# Designing a minibinder for bacteriohemerythrin

Our target is bacteriohemerythrin from Accumulibacter sp., a member of a family of non-heme iron proteins. The site is a helical surface that mixes hydrophobic and charged side chains.

The target sequence: MELYVAGQLPEALLVGVPDIDQQHEEIFNRISLLKAQCLESGFAAVEGFADVLELFAQHFATEQMLAEEAAIDFGEHASIHQDTLRILYKALSDALAGDQDVYSLLRYAEYWFERHIGEDDRLFASALSAANGRHTSQQRRPLSSSFSAHA

Our starting binder, 84 residues long: MSLREFIRTMFRFLLYLAKNKERVPGVDLQALADAFTEFVFATHKDSPEEEGEKLNKFLKLLNKYAPELEEIWEEFEEEEKKNQ

Modelled complex:
């Protein structure tokens, strides 16, 4: 699975919201660097993993802020974020205590994030684009799918 | 000391302990790490009450081990000064 090339996200991982895409790219860049460092030297990787979790938390906060500004129902998406951070912070504690392989954690975080982007963030980005269209259009229109239109 | 500086310092201290855990065999490093990461997670949730509760829990656990940690904390502090 080739997610990343030299500081650029593959086109399949772009969701079309510049601030979100930039944060996605920074996170994959950091993970790629840390995976390479783990193969060359094993220590300091735990500190690097903590940095990745901080980048996740900052990214999730950005998405929450954008959702609030656009009046998008973010409850299910936010629950995914909280559950994932809880799991990863527990994994960090295990790594701090010497009971967890950080390279495996980085691989897991990378894999999870790729899937999260393709599944959850892509839907969110579509909702943001629709909301921006309503704000730039001065026509009155009903909100077109922010509610029970599950799919 | 800012919250961010505190978190960074404690994280680095716990990492130092892990590297030297044979010197502190009576210290439950996993319990310290768990309490610390629960506190850090709480700081991301916009819940000052939960954050305070988790911090107090971590500090109580640190204080429980204070006699065992005193010497290694002083070494850690000296090492951190070299890296500044």
């Amino acid at each position: 699975m080739e997610l990343y090339v030299a500081g650029q996200l593959p086109e399949a991982l772009l969701v079309g919201v510049p601030d979100i895409d930039q944060q996605h790219e920074e996170i994959f860049n950091r993970i790629s660097l840390l995976k390479a460092q783990c193969l060359e030297s094993g220590f300091a990787a735990v500190e690097g993993f903590a940095d990745v979790l901080e980048l996740f938390a900052q990214h999730f906060a950005t998405e929450q802020m954008l959702a609030e500004e656009a009046a998008i129902d973010f409850g299910e998406h936010a629950s995914i974020h909280q559950d994932t951070l809880r799991i990863l912070y527990k994994a960090l504690s295990d790594a701090l205590a010497g009971d967890q392989d950080v390279y495996s954690l980085l691989r897991y975080a990378e894999y999870w994030f790729e899937r999260h982007i393709g599944e959850d963030d892509r839907l969110f980005a579509s909702a943001l684009s629709a909301a921006n269209g309503r704000h730039t259009s001065q026509q009155r229109r009903p909100l077109s799918s922010s509610f029970s239109a599950h799919a | 000391m800012s919250l961010r500086e505190f978190i960074r310092t404690m994280f680095r201290f716990l990492l130092y302990l892990a590297k030297n855990k044979e010197r502190v065999p009576g210290v439950d490093l996993q319990a310290l790490a768990d309490a610390f990461t629960e506190f850090v997670f709480a700081t991301h949730k916009d819940s000052p009450e939960e954050e305070g509760e988790k911090l107090n829990k971590f500090l109580k656990l640190l204080n429980k081990y204070a006699p065992e940690l005193e010497e290694i904390w002083e070494e850690f502090e000296e090492e951190e000064k070299k890296n500044q």

The binder approaches with its first two helices, and all substitutions are on the binder. Every structure and outcome here is computed, so take them as plausible estimates that nobody has measured.

## 1. Arg12Leu and Phe41Tyr

The binder with Arg12Leu and Phe41Tyr is predicted to fall far short of the starting design. Arg12 forms a salt bridge with target Glu47, and Phe41 rests against target Leu85, Arg86 and Tyr89. The mutant cannot be placed reliably; the lost charge or the added hydroxyl could be responsible.

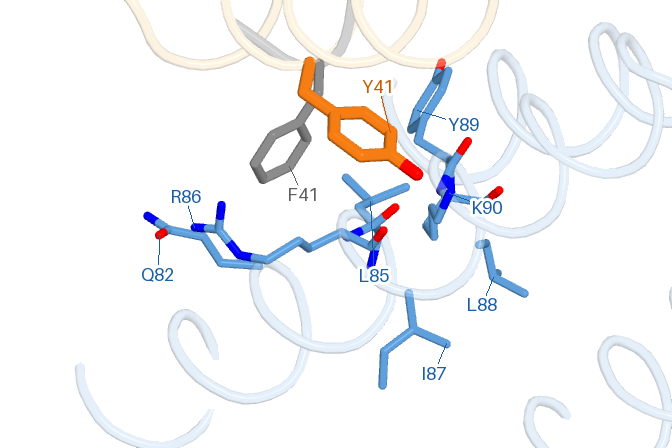
Phe41Tyr overlaid on the earlier pose near target Leu85, Arg86 and Tyr89, with the old side chain gray, the new one orange and the target blue. These views use one predicted model apiece and draw its polar contacts as dashes; only those that persist from model to model count as bonds in the text.

## 2. Lys19Asp and Thr37Asn

Predicted binding after Lys19Asp and Thr37Asn: sharply reduced. Lys19 has no steady partner, whereas Thr37 nestles among target Tyr89, Leu92 and Ser93. No convincing pose emerges, perhaps because asparagine is too polar for that niche, though the charge reversal may contribute.

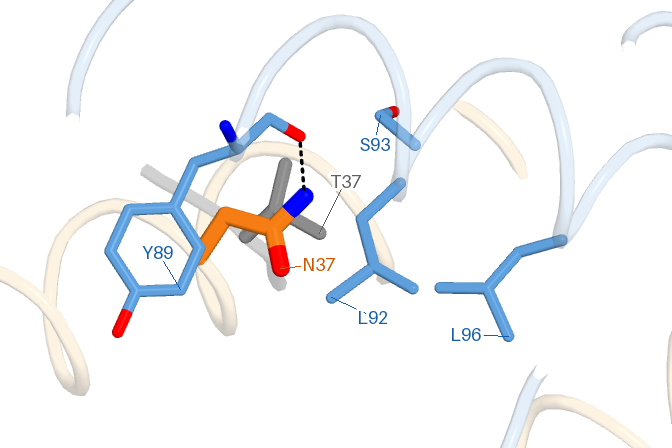
Thr37Asn beside target Tyr89, Leu92 and Ser93.

## 3. Val40Thr and Lys45Asn

Honestly, the Val40Thr, Lys45Asn mutant looks like a wash in the model. Asn45 removes a positive charge near target Arg86 and touches target Gln82. But Thr40 only grazes target Tyr89, and binder His44 trades that ring for target Glu54. Gains and losses may cancel, so we keep the starting design.

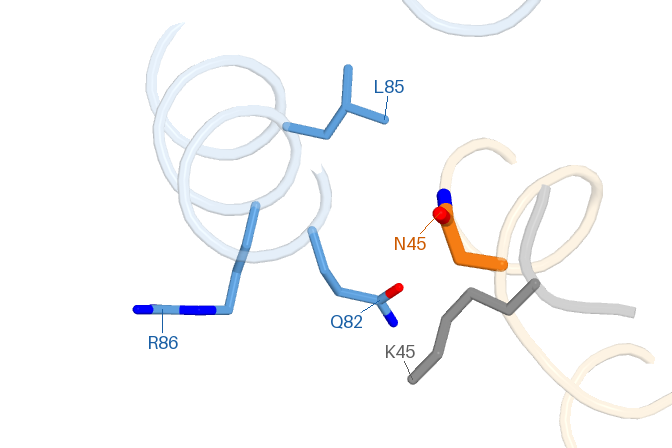
Lys45Asn beside target Gln82, Leu85 and Arg86.

## 4. Thr37Ala and Phe41Ala

The binder with Thr37Ala and Phe41Ala is expected to underperform the starting design. Both original side chains lean on target Tyr89 and its neighbors. Trimming them presumably removes hydrophobic surface, and the mutant's placement becomes uncertain.

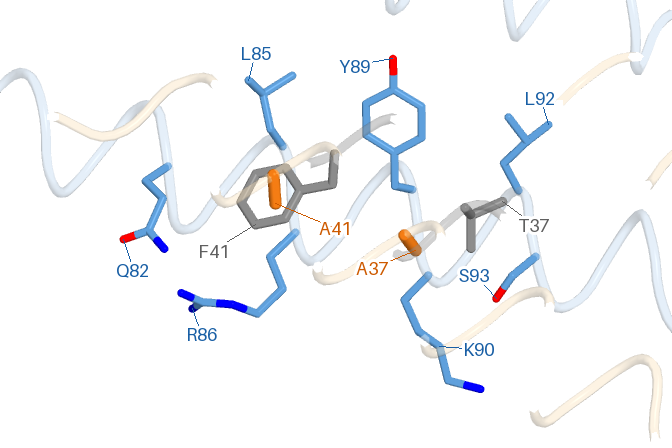
Thr37Ala and Phe41Ala around target Leu85, Tyr89 and Leu92.

## 5. Arg4Gln and Phe41Leu

Predicted binding after Arg4Gln and Phe41Leu: greatly improved. Position 4 has no steady contact before or after. Leu41 keeps phenylalanine's partners, target Leu85, Arg86 and Tyr89, while binder Leu15 and Lys19 now reach target Phe43. Leucine may let the helices settle more comfortably, but we cannot separate the substitutions. We carry both forward.

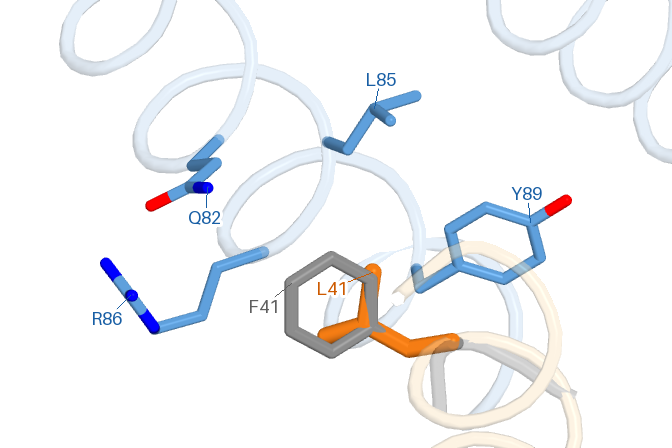
Phe41Leu beside target Leu85, Arg86 and Tyr89.

## 6. Ala18Gln and Leu29Tyr

The Ala18Gln, Leu29Tyr mutant looks, by prediction, level with the best design so far. The longer side chains add hydrogen bonds to the target backbone, Gln18 at Ala97 and Tyr29 at Leu96. Meanwhile, binder Leu14, Leu15 and Gln30 lose contact with target Leu96, Phe43 and Ala97, respectively, possibly offsetting the gain. We keep neither substitution.

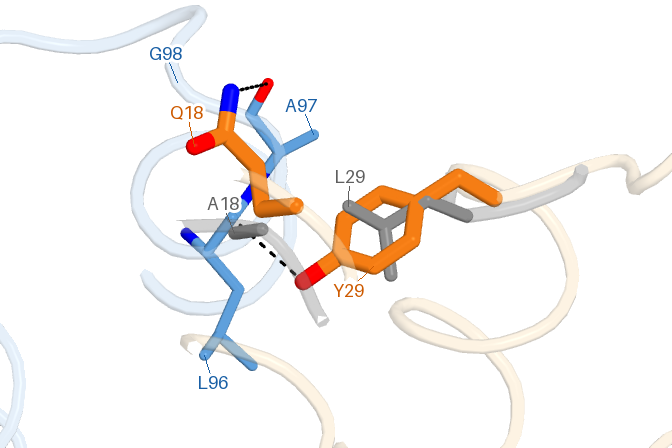
Ala18Gln and Leu29Tyr beside target Leu96, Ala97 and Gly98.

## 7. Leu41Met and His44Asn

The binder with Leu41Met and His44Asn is predicted to trail the best design so far badly. Met41 retains leucine's partners. Asn44 still touches target Ala57 and hydrogen-bonds to target Tyr89, but lacks histidine's packing against that ring, and binder Ala33 leaves target Leu96. These modest shifts hardly explain such a drop.

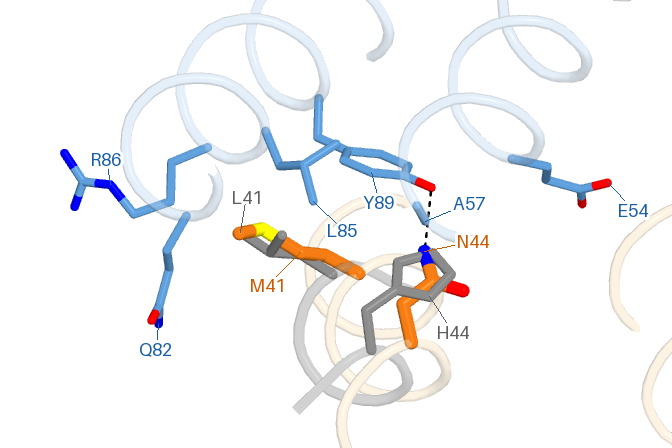
Leu41Met and His44Asn near target Ala57, Leu85 and Tyr89.

## 8. Gln30Asp and Ala33Asp

Expected binding after Gln30Asp and Ala33Asp: much reduced. Gln30 hydrogen-bonds to target Asp94, and Ala33 lies against target Ser93 and Leu96. The mutant has no dependable pose. Plausibly, one carboxylate repels Asp94 while the other is buried without a counterion.

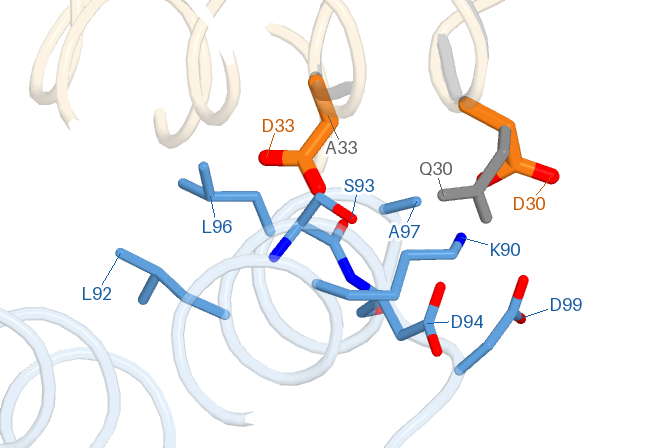
Gln30Asp and Ala33Asp overlaid on the earlier pose near target Ser93, Asp94 and Leu96.

## 9. Thr37Asn and Leu41Glu

Honestly, the Thr37Asn, Leu41Glu mutant looks like a big step backward in the model, which cannot settle on a pose. Thr37 and Leu41 flank target Tyr89. Although target Arg86 could pair with glutamate, this patch probably needs hydrophobic cover more.

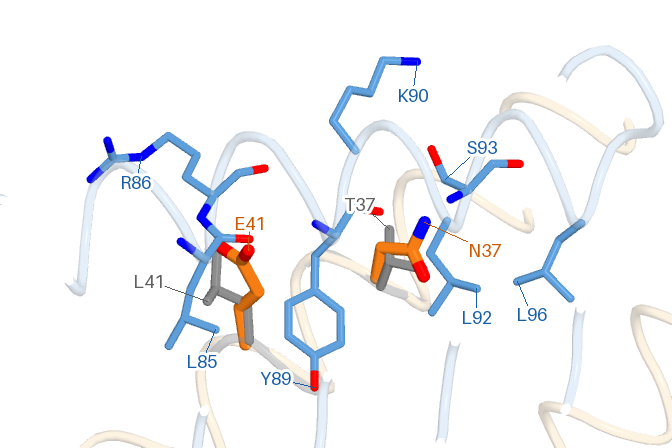
Thr37Asn and Leu41Glu overlaid on the earlier pose near target Arg86, Tyr89 and Leu92.

## 10. Leu15His and Val40Ala

The binder with Leu15His and Val40Ala is computed to fall well below the best design so far. Ala40 still touches target Tyr89. His15 gives up target Leu96 and hydrogen-bonds to target Glu47, while binder Arg12 loses its salt bridge there and binder Phe11 leaves target Val46. The new hydrogen bond seems a poor trade.

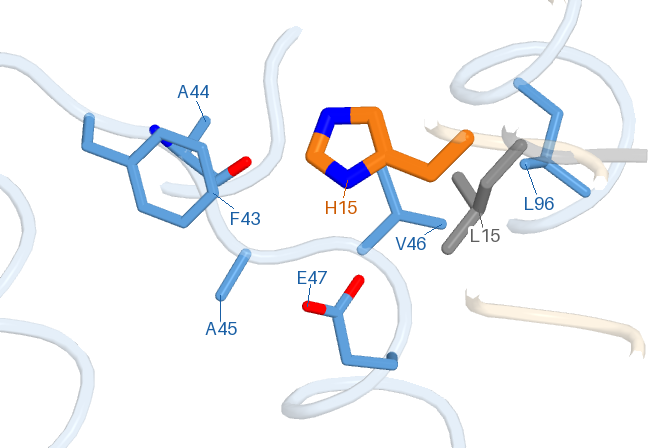
Leu15His near target Phe43, Val46, Glu47 and Leu96.

## 11. Phe11Val and Lys82Ala

Predicted binding after Phe11Val and Lys82Ala: improved. Phe11 spans target Val46, Glu47, Ala50, Leu92 and Leu96; valine touches only Glu47. Binder Arg12 now also lies against Glu47, while binder Leu15 and Ala33 lose target Phe43 and Leu96, respectively. Binder position 82, in the third helix, has no steady contact either way. The contacts don't explain the gain, but both substitutions join the best design so far.

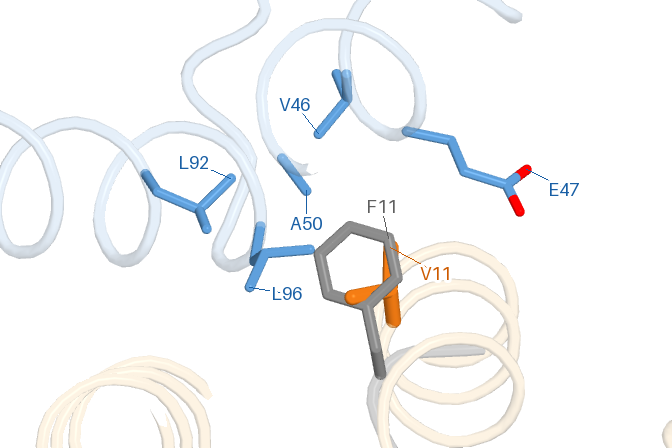
Phe11Val near target Val46, Glu47 and Ala50.

## 12. Gln30Glu and Phe36Ile

The Gln30Glu, Phe36Ile mutant looks like a major predicted setback. Glutamate puts a negative charge where Gln30 hydrogen-bonds to target Asp94, and isoleucine replaces a ring resting on target Leu96. Repulsion or poorer packing could explain why no reliable pose appears.

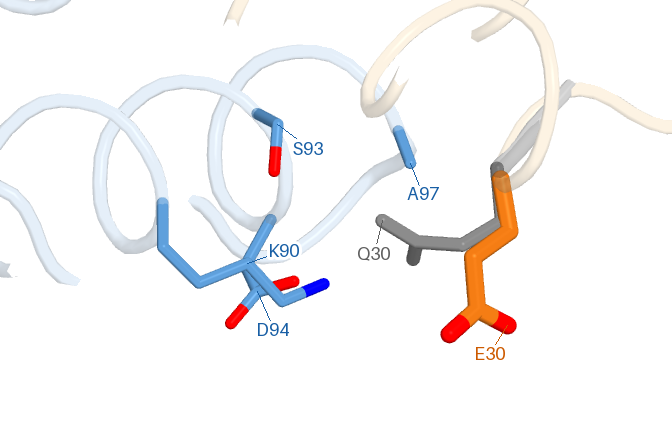
Gln30Glu overlaid on the earlier pose near target Asp94 and Ala97.

## 13. Leu15Val and Thr37Val

The binder with Leu15Val and Thr37Val is predicted to roughly match the best design so far. Val15 keeps target Val46 and swaps target Leu96 for Phe43, while binder Ala33 regains Leu96. Val37 preserves threonine's contacts with target Tyr89, Leu92 and Ser93, suggesting that branched shape matters more than the hydroxyl. Neither substitution is retained.

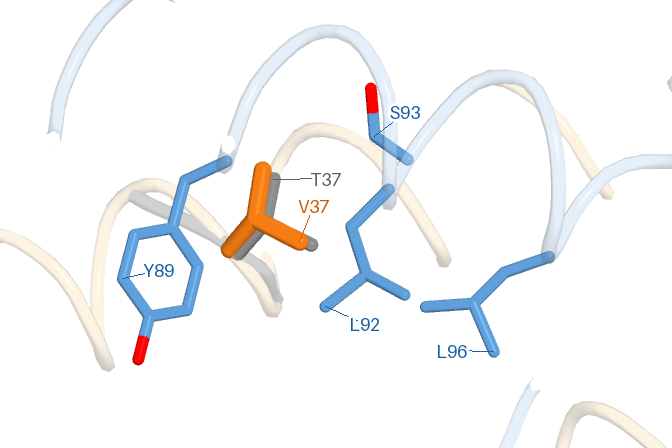
Thr37Val beside target Tyr89, Leu92 and Ser93.

## 14. Val11Thr and Thr37Ala

Computed binding after Val11Thr and Thr37Ala: sharply reduced. Thr11 merely brushes target Glu47 and Leu96, and binder Arg8 loses its salt bridge with target Asp51. Ala37 keeps target Ser93 but cannot reach Tyr89 or Leu92. Both helices appear to lose some grip.

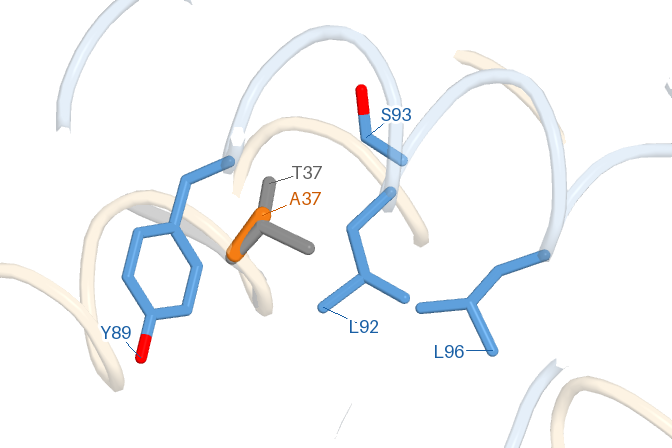
Thr37Ala near target Tyr89, Leu92 and Ser93.

## 15. Gln30Glu and Thr37Ser

Honestly, the Gln30Glu, Thr37Ser mutant looks far weaker in the prediction. Glu30 loses target Asp94 and Ala97 and sits near the like-charged target Asp99. Ser37 touches only target Ser93, so threonine's methyl group probably matters. A new backbone hydrogen bond between binder Asp34 and Ser93 apparently cannot compensate.

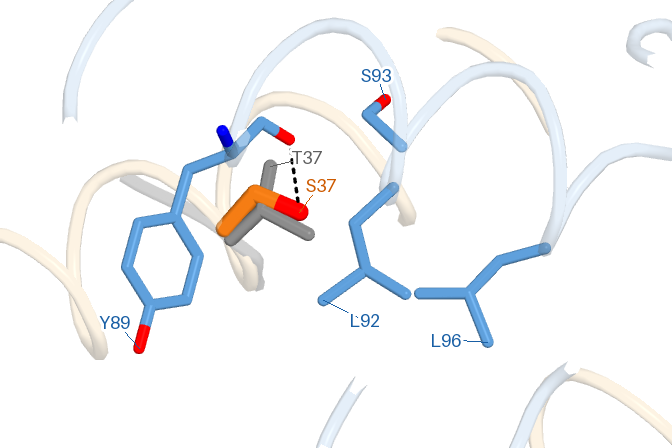
Thr37Ser near target Tyr89, Leu92 and Ser93.

## 16. Ala33Leu and Phe36Ser

The binder with Ala33Leu and Phe36Ser is expected to lag far behind the best design so far, and its position is unresolved. Leucine may crowd target Ser93 where alanine fits closely, while serine likely uncovers target Leu96, which Phe36 shields.

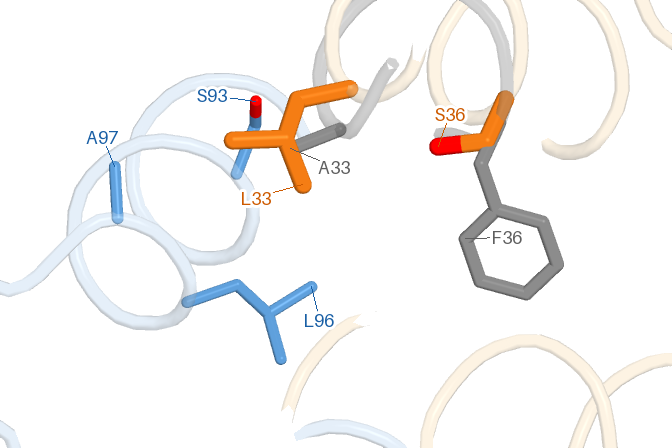
Ala33Leu and Phe36Ser near target Ser93, Leu96 and Ala97.

## What this target wants

Mutant 11 is the overall best, carrying Arg4Gln, Phe11Val, Phe41Leu and Lys82Ala. It has a confidently modelled interface and is predicted to bind far better than the start.

Its sequence: MSLQEFIRTMVRFLLYLAKNKERVPGVDLQALADAFTEFVLATHKDSPEEEGEKLNKFLKLLNKYAPELEEIWEEFEEEEKANQ

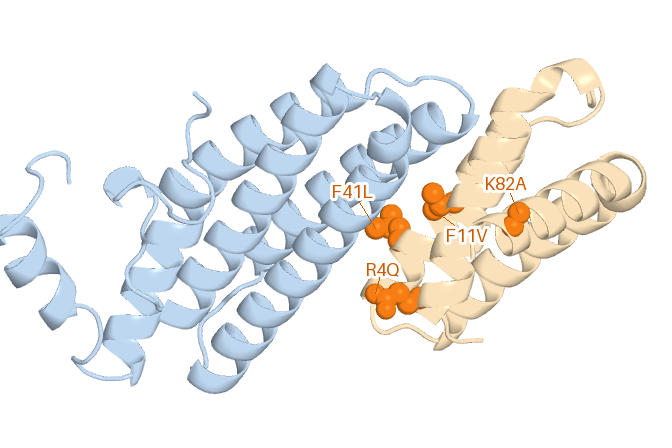
The final complex, with the target pale blue, the binder pale orange and side chains that differ from the start as orange spheres.

Since substitutions came in pairs, these lessons are inferences. On the binder's second helix, the predictions favor close packing around target Tyr89: leucine at 41, a branched threonine or valine at 37, and histidine at 44. They also favor keeping position 33 small, Phe36 over target Leu96, and neutral Gln30 beside target Asp94.

On the first helix, they favor compact hydrophobic side chains, valine at 11 and leucine or valine at 15, with Arg8 and Arg12 paired to target Asp51 and Glu47. They disfavor acids at binder positions 30, 33 and 41, alanine, serine or asparagine at 37, and new hydrogen bonds that cost a salt bridge and hydrophobic packing.